Student: The target is the HalOD1 output domain-containing protein from Halegenticoccus soli, possibly just one domain of it: MNSHTQSGIHLEYDTTTDTYQTFFDPADNISLSSLVVLATAEVIGADLQTVCQIPLAGFITSEALNALFATPPTDNDTAAHVTFQYLSCEVMIQGDGHIIITPPVKSN

The starting minibinder is: PDEYYKRIESYSPKVRKQALKILEILEKYGYLSEELVDIILNQFDKYGEDAAETLAEVIEIILKNN

Backbone model:
Amino acid sequence: MNSHTQSGIHLEYDTTTDTYQTFFDPADNISLSSLVVLATAEVIGADLQTVCQIPLAGFITSEALNALFATPPTDNDTAAHVTFQYLSCEVMIQGDGHIIITPPVKSN
Amino acid sequence: PDEYYKRIESYSPKVRKQALKILEILEKYGYLSEELVDIILNQFDKYGEDAAETLAEVIEIILKNN
């Protein structure tokens, strides 16, 4: 599968929980907001127009995301996290950098 | 295209810079269209700086990798 040509981000699927997982490394040259957008768009196969039509700013502010990392994550396995809906996915971001994306349920 | 540049000129300097960057990227990779630009500028109108920086970075990454 040619799944990484769009963004080059590392996204792993967990068959036990039916979730996608990635990690935000502050040392990378990509912002957390951009990583969330790119990862979530890859999960649902969103195209560029969809990404532009449904900006992350409508669901969570950059200020809220930045506040998540105000607390040092090294000793805190129960650190602050945020959970929000974006592109029909549930996105959870933990203060240690873990990002868990739950795709929409296809119950119909 | 001149209508979009007039609209962009009304933005704050920081938002204007990102909008111009996005237009340049879209043109470079062949994605410049009236519909897409209108969509993007509507987000800038509504969310300002918060949308501008993330969209500019995301658009560049998507287009460079495709």

Tutor: The structures here are computed rather than measured, so every effect on binding is a prediction.

Student: The first mutant has Ile39Val, Asp50Val and Ile61Val. On the target, Ile39 touches Gln49, Cys52 and Gln53; Asp50 touches Ala57 and hydrogen-bonds to Ser62; Ile61 touches Ser7, Ile30 and Leu38. I only have budget for better binders. Does this qualify?

Tutor: It doesn't; predicted binding goes down. Val39 loses target Gln49, Val50 cannot hydrogen-bond, and Val61 keeps only target Leu38. Binder Gln43 also loses a backbone bond. Shorter side chains probably leave the interface underfilled.

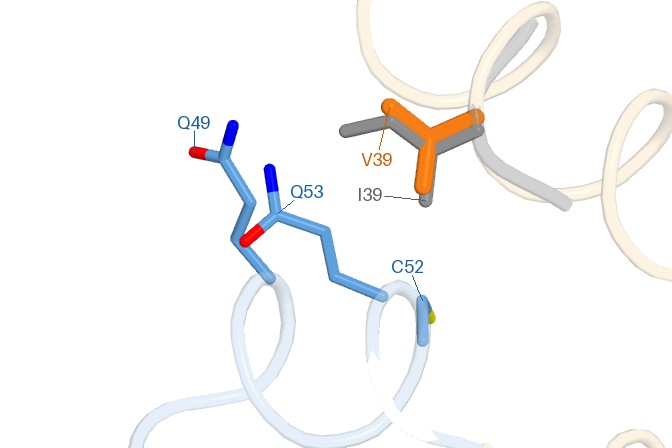
Ile39Val beside target Gln49, Cys52 and Gln53, with the old side chain gray, the new one orange and target residues blue. Throughout, dashed lines are the polar contacts of just the one model drawn; only those that persist from model to model count as bonds in the text.

Student: Next come Glu49Leu, Thr54Val and Leu55Phe. Glu49 has no steady contact, Thr54 touches target Ser33, and Leu55 touches target Cys52. True or false: this makes a weaker binder.

Tutor: False; predicted binding barely shifts, so we keep the starting design. Leu49 makes no contact, Val54 keeps target Ser33, and Phe55 adds target Pro55. Binder Glu57 gains a backbone bond, but Asp50 nears the like-charged target Glu63, which may offset the gains.

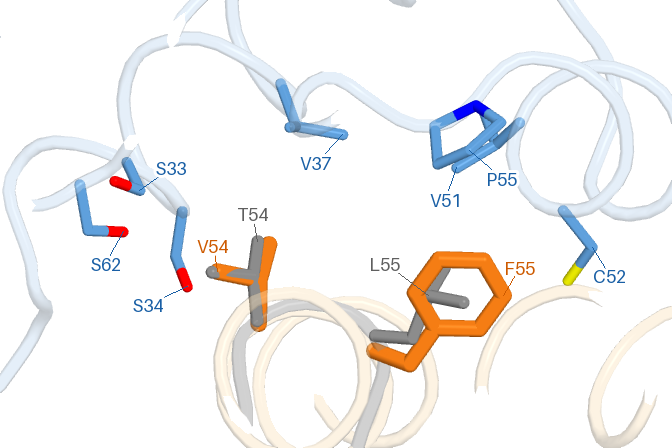
Thr54Val and Leu55Phe near target Ser33, Cys52 and Pro55.

Student: Do Glu35Lys, Phe44Ile and Thr54Val give better affinity? Glu35 hydrogen-bonds to target Gln49, Phe44 has no steady contact, and Thr54 rests on target Ser33.

Tutor: Yes, better predicted affinity, and all three enter the working design. Lys35 only grazes target Gln49, Ile44 makes no contact, and Val54 keeps target Ser33, while binder Ile62 gains target Leu48. Tighter nonpolar packing may help, but no single mutation can take the credit.

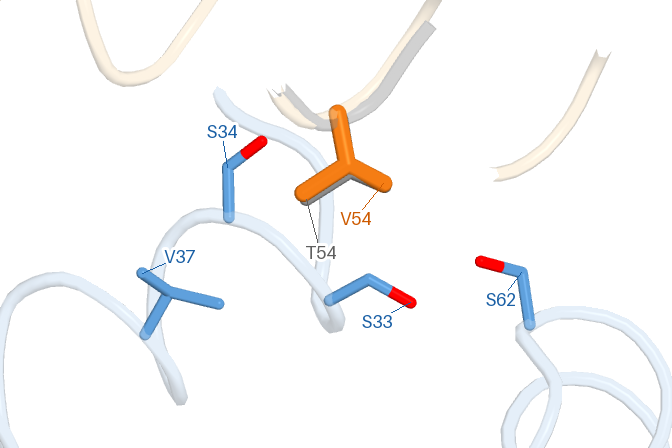
Thr54Val near target Ser33, Ser34 and Val37.

Student: What do Lys35Leu, Ile40Tyr and Val58Lys do to the strength of the complex? Lys35 grazes target Gln49, Ile40 touches target Cys52, and Val58 sits against target Ser34, Val37 and Leu38.

Tutor: They weaken it greatly in the prediction, leaving no reliable binding position. Lysine would push a charge into a largely hydrophobic patch, and tyrosine may be too bulky at 40.

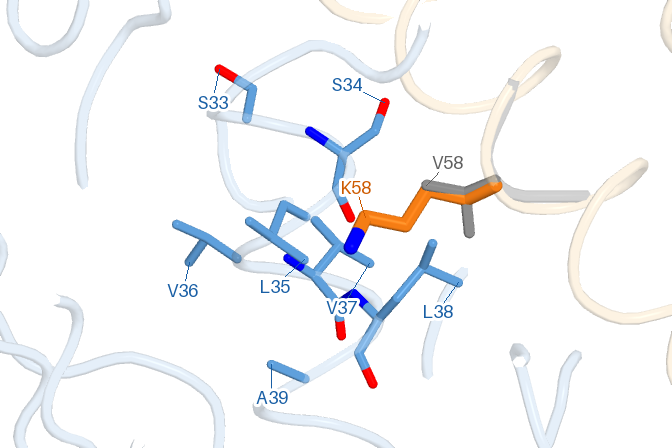
Val58Lys laid onto the earlier design's pose, near target Ser34, Val37 and Leu38.

Student: Would Asp38Glu, Asp50Glu and Val54Thr qualify for my budget? Asp38 has no steady contact, Asp50 packs against and hydrogen-bonds to target Ser62, and Val54 touches target Ser33.

Tutor: They wouldn't; modelled binding goes down. Glu38 makes no contact, Glu50 keeps the bonds but loses the packing, and Thr54 still touches target Ser33. The longer acid may fit less snugly, or position 54 may prefer a methyl to a hydroxyl.

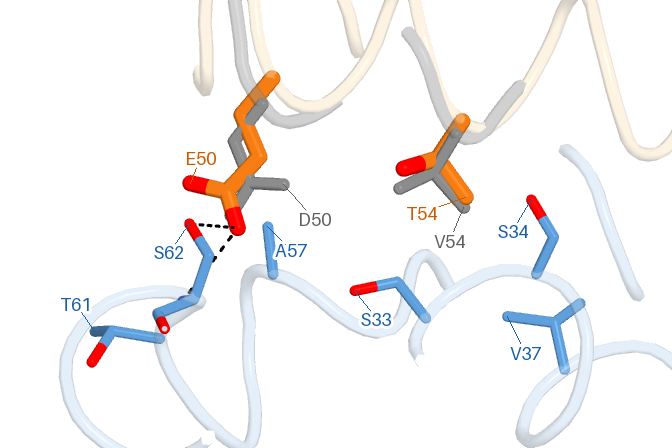
Asp50Glu and Val54Thr near target Ser33 and Ser62.

Student: Now Gln43Arg, Ile59Phe and Asn65Leu. On the target, Gln43 bonds to Gln53's backbone and touches Pro55; Ile59 touches Leu48 and Cys52; Asn65 touches Gln6 and Ser7, bonding to the latter's backbone. True or false: binding weakens.

Tutor: True, it is predicted to become much weaker. Arg43 keeps its bond but loses target Pro55, and Leu65, with no polar group, only brushes target Ser7. Phe59 keeps its partners, yet binder Ile62 loses target Leu48, perhaps crowded out by the ring.

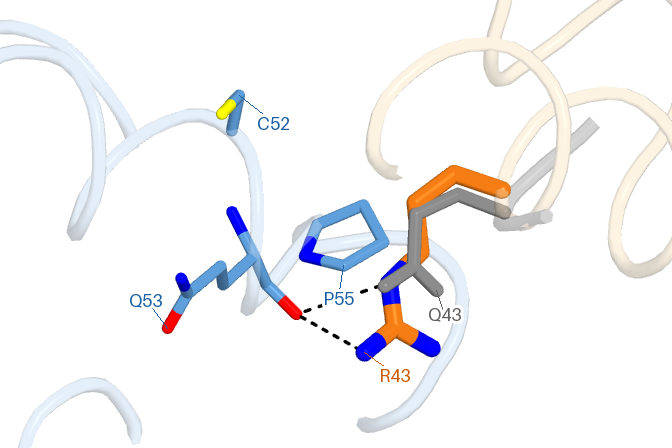
Gln43Arg beside target Cys52, Gln53 and Pro55.

Student: Do Leu36Phe, Ile39Thr and Tyr47Asp beat the working design's affinity? On the target, Leu36 touches Cys52; Ile39 touches Gln49, Cys52 and Gln53; Tyr47 covers Pro55, Ala57 and Gly58.

Tutor: No, far poorer predicted affinity. Phe36 adds target Leu48 and Gln49, but Thr39 keeps only target Gln53, Asp47 hardly reaches the surface, and binder Asp50 loses a bond to target Ser62. Small polar groups probably cannot replace that broad nonpolar cover.

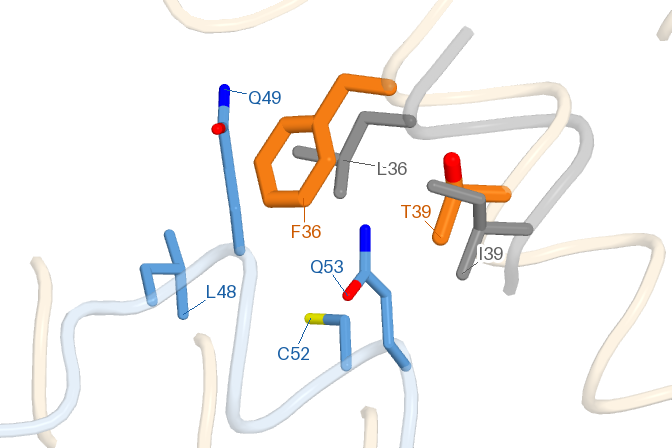
Leu36Phe and Ile39Thr near target Leu48, Gln49, Cys52 and Gln53.

Student: What do Glu27Lys, Gln43Asn and Glu49Leu do to the complex? Neither glutamate has a steady contact; Gln43 bonds to target Gln53's backbone and touches target Pro55.

Tutor: They strengthen it in the model, and this becomes the working design. Asn43 keeps both contacts and also bonds to target Cys52's backbone, so the shorter amide seems well placed. Lys27 and Leu49 make no steady contact, though removing negative charge could also contribute.

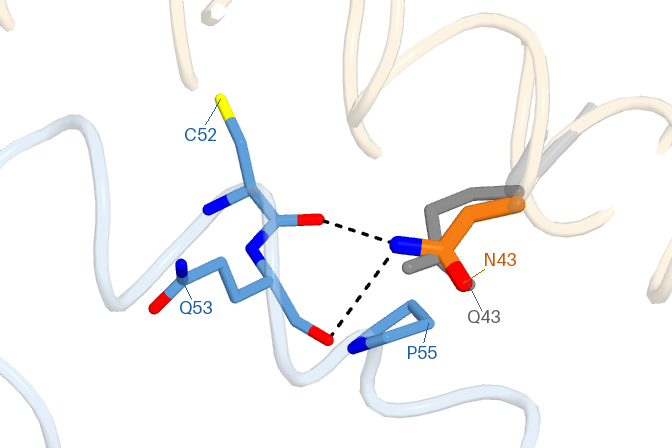
Gln43Asn beside target Cys52, Gln53 and Pro55.

Student: Do Ser33Glu, Glu34Asp and Leu55Phe earn a place in my budget? Of those binder residues, only Leu55 has a steady contact, with target Cys52.

Tutor: They don't; predicted binding is flat. Glu33 and Asp34 make no contact, and Phe55 again adds target Pro55. Binder Tyr31, Val54 and Ile61 each lose a contact, so the ring seems tolerated without evident benefit.

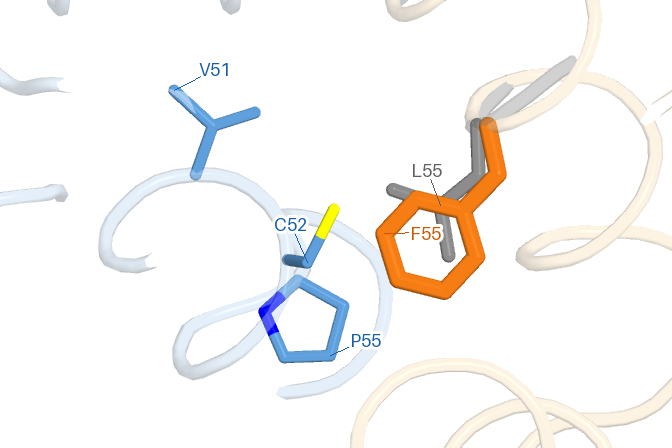
Leu55Phe near target Val51, Cys52 and Pro55.

Student: Take Val58Asp, Ile59Tyr and Asn65Thr. On the target, Val58 touches Ser34, Val37 and Leu38, Ile59 touches Cys52, and Asn65 bonds to Ser7's backbone. True or false: the binder gets weaker.

Tutor: True, far weaker by prediction, with no dependable placement. Burying aspartate at 58 would strip water from a charge without compensation, a plausible cause, although the bulky Tyr59 and shorter Thr65 may contribute.

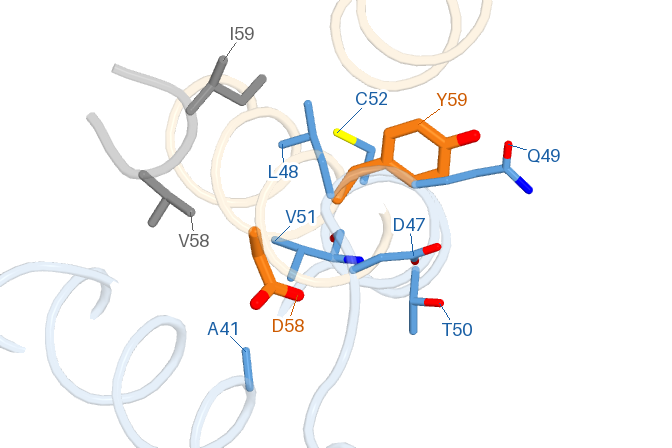
Val58Asp and Ile59Tyr laid onto the earlier design's pose, near target Leu48, Val51 and Cys52.

Student: Is affinity better with Asn43Ser, Val54Asn and Leu55Lys? On the target, Asn43 bonds to the backbone of Cys52 and Gln53 and touches Pro55, Val54 touches Ser33, and Leu55 touches Cys52.

Tutor: No, computed affinity is much poorer. Ser43 keeps both bonds but loses target Pro55, while Asn54 and Lys55 swap packing for hydrogen bonds. Binder Ala51 gains a contact, but Tyr47 and Asp50 lose some. The new bonds probably don't repay the lost nonpolar packing, since water offers such bonds too.

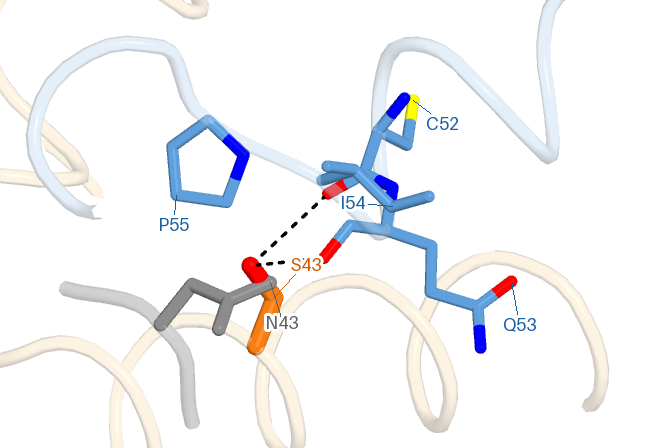
Asn43Ser beside target Cys52, Gln53 and Pro55.

Student: How do Lys27Glu, Asn43Gln and Tyr47Asn affect the complex? Lys27 has no steady contact, Asn43 makes its two backbone bonds, and Tyr47 covers target Pro55, Ala57 and Gly58.

Tutor: They are predicted to weaken it. Glu27 makes no contact, Gln43 drops the bond to target Cys52, and Asn47 keeps only target Ala57. Both losses could matter; a small amide cannot cover what a flat ring does.

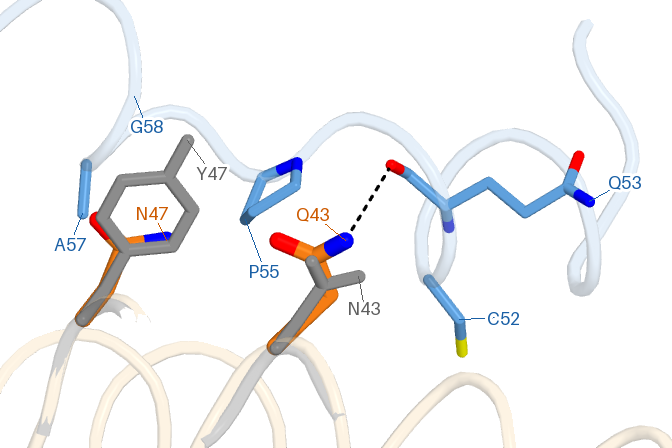
Asn43Gln and Tyr47Asn near target Cys52, Gln53, Pro55, Ala57 and Gly58.

Student: Would Lys35Leu, Asn43Val and Glu57Ser qualify for funding? Lys35 grazes target Gln49, and Asn43 bonds to target Cys52 and Gln53. Glu57 touches target Ile30 and hydrogen-bonds to target Ser31 and Ser34.

Tutor: They wouldn't; expected binding falls sharply, and the model finds no convincing arrangement. Valine's side chain cannot hydrogen-bond and serine has far less reach than glutamate, so two polar anchors probably go together.

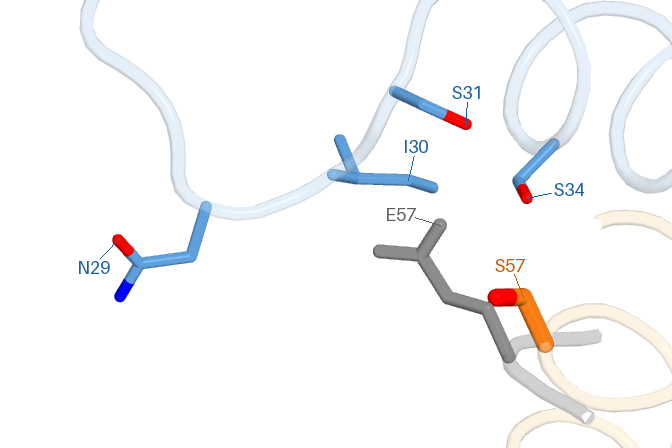
Glu57Ser laid onto the earlier design's pose, near target Ile30, Ser31 and Ser34.

Student: Then Lys35Met, Glu57Asp and Ile59Ala. Lys35 grazes target Gln49, Glu57 bonds to target Ser31 and Ser34, and Ile59 touches target Cys52. True or false: these weaken binding.

Tutor: True, modelled binding becomes weaker. Met35 still only grazes, and Asp57 scarcely reaches the serines, suggesting that length matters even with the charge retained. Ala59 touches target Leu48 instead of Cys52, which binder Ile39 also loses.

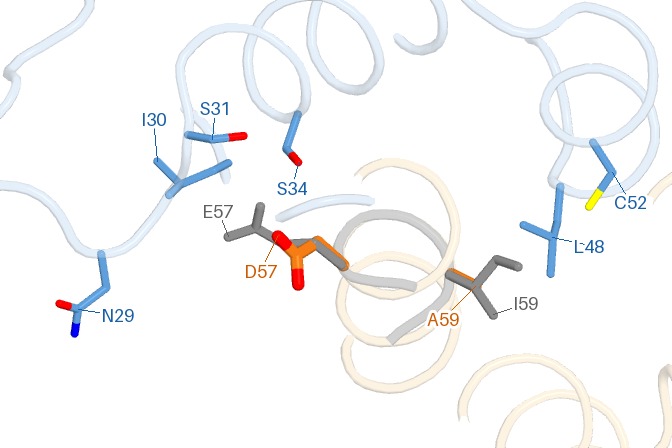
Glu57Asp and Ile59Ala near target Ser31, Ser34, Leu48 and Cys52.

Student: Do Tyr47Glu, Asp50Ser and Val54Asn improve on the working design's affinity? On the target, Tyr47 covers Pro55, Ala57 and Gly58, Asp50 bonds to Ser62, and Val54 touches Ser33.

Tutor: No, predicted affinity is far poorer. Glu47 keeps only target Ala57, and Ser50 has no steady contact. Asn54 bonds to target Ser33 and Ser34, apparently too little to replace the ring and the aspartate's bonds.

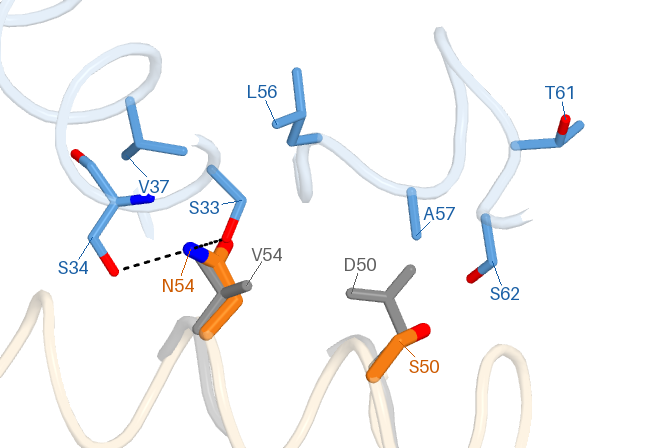
Val54Asn and Asp50Ser near target Ser33, Ser34 and Ser62.

Student: What happens to the complex with Asp38Glu, Asn43Gln and Ala51Ser? Asp38 has no steady contact, Asn43 bonds to target Cys52 and Gln53, and Ala51 brushes target Ala57.

Tutor: It weakens in the prediction. Glu38 makes no contact, Ser51 brushes target Pro55, and binder Tyr31 loses target Leu48. Gln43 again loses the bond to target Cys52, which supports asparagine here without isolating its effect.

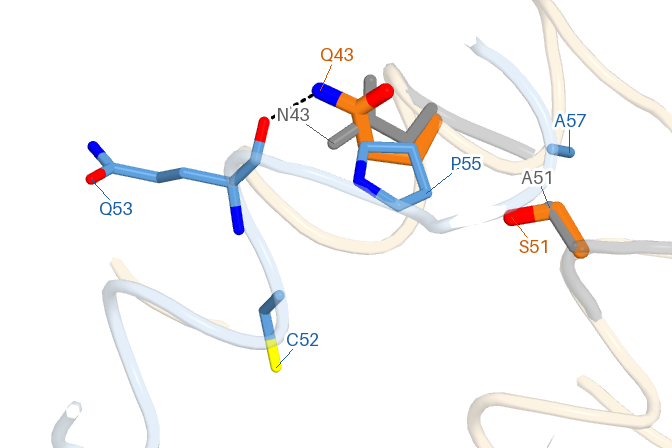
Asn43Gln and Ala51Ser near target Cys52, Gln53, Pro55 and Ala57.

Student: Do Asn43His, Val58Met and Ile61Gln qualify as an improvement? On the target, Asn43 bonds to Cys52 and Gln53; Val58 touches Ser34, Val37 and Leu38; Ile61 touches Ser7, Ile30 and Leu38.

Tutor: They don't; predicted binding drops steeply, with no trustworthy pose. Methionine is nonpolar but, like lysine, may be too long for position 58. Gln61 would put an amide against hydrophobic residues, and His43 may miss the backbone bonds.

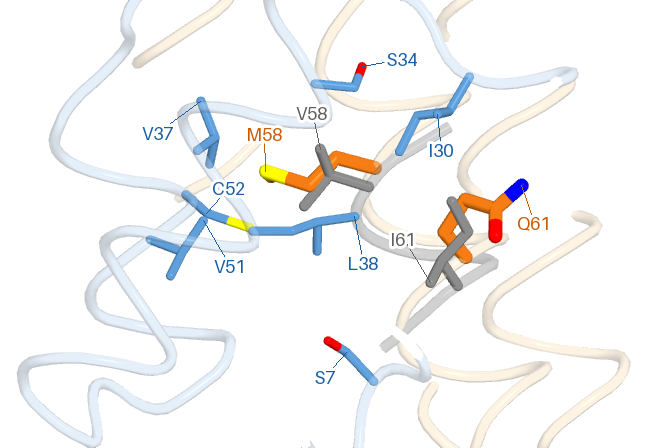
Val58Met and Ile61Gln near target Ile30, Val37 and Leu38.

Student: Consider Tyr47Trp, Leu55Ile and Glu57Phe. On the target, Tyr47 covers Pro55, Ala57 and Gly58, Leu55 touches Cys52, and Glu57 bonds to Ser31 and Ser34. True or false: this is a weaker binder.

Tutor: True, it is predicted to be much weaker, and no placement is reliable. Phenylalanine cannot make glutamate's hydrogen bonds, a likely cost, though the larger Trp47 or differently branched Ile55 might also fit poorly.

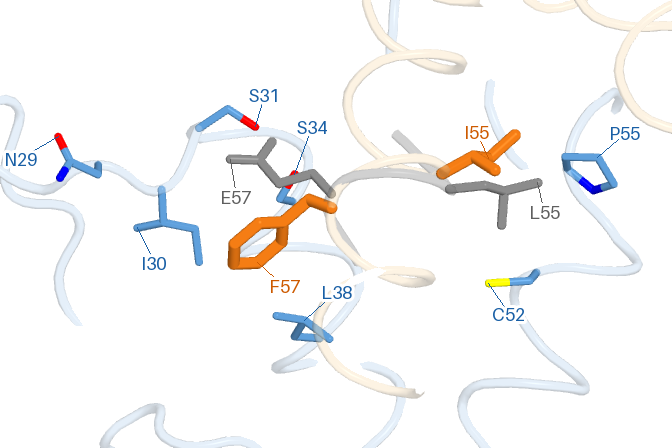
Glu57Phe and Leu55Ile near target Ser31, Ser34, Cys52 and Pro55.

Student: Which design comes out best?

Tutor: The working design carrying Glu27Lys, Glu35Lys, Gln43Asn, Phe44Ile, Glu49Leu and Thr54Val. It is predicted to bind better than the start, with a confidently modelled interface: PDEYYKRIESYSPKVRKQALKILEILKKYGYLSEKLVDIILNNIDKYGLDAAEVLAEVIEIILKNN

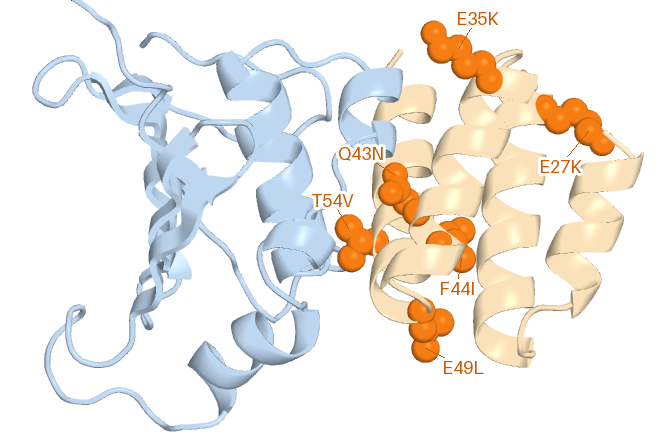
The whole final complex, with the target pale blue, the binder pale orange and side chains that differ from the start as orange spheres.

Student: So what does this target want from a binder?

Tutor: The predictions favor a nonpolar center on the binder's third and fourth helices. Leu36, Ile39, Ile40, Leu55 and Ile59 surround target Cys52, while Val58, Ile61, Ile62 and Leu63 cover the patch formed by target Val37, Leu38 and Leu48. Valine appears to suit 54, and Tyr47 spreads its ring over target Pro55, Ala57 and Gly58.

Around that center, they favor polar side chains of matching reach: Asn43 for the backbone of target Cys52 and Gln53, Asp50 for target Ser62, Glu57 for target Ser31 and Ser34, and Asn65 for target Ser7's backbone.

Because the mutations come in groups, each preference is an inference. The predictions argue against charge or extra length at 58, polar residues at 54 or 55, replacing the ring at 47 with a smaller polar group, shrinking the isoleucines at 39, 59 and 61, and shortening Glu57 or removing its hydrogen bonds.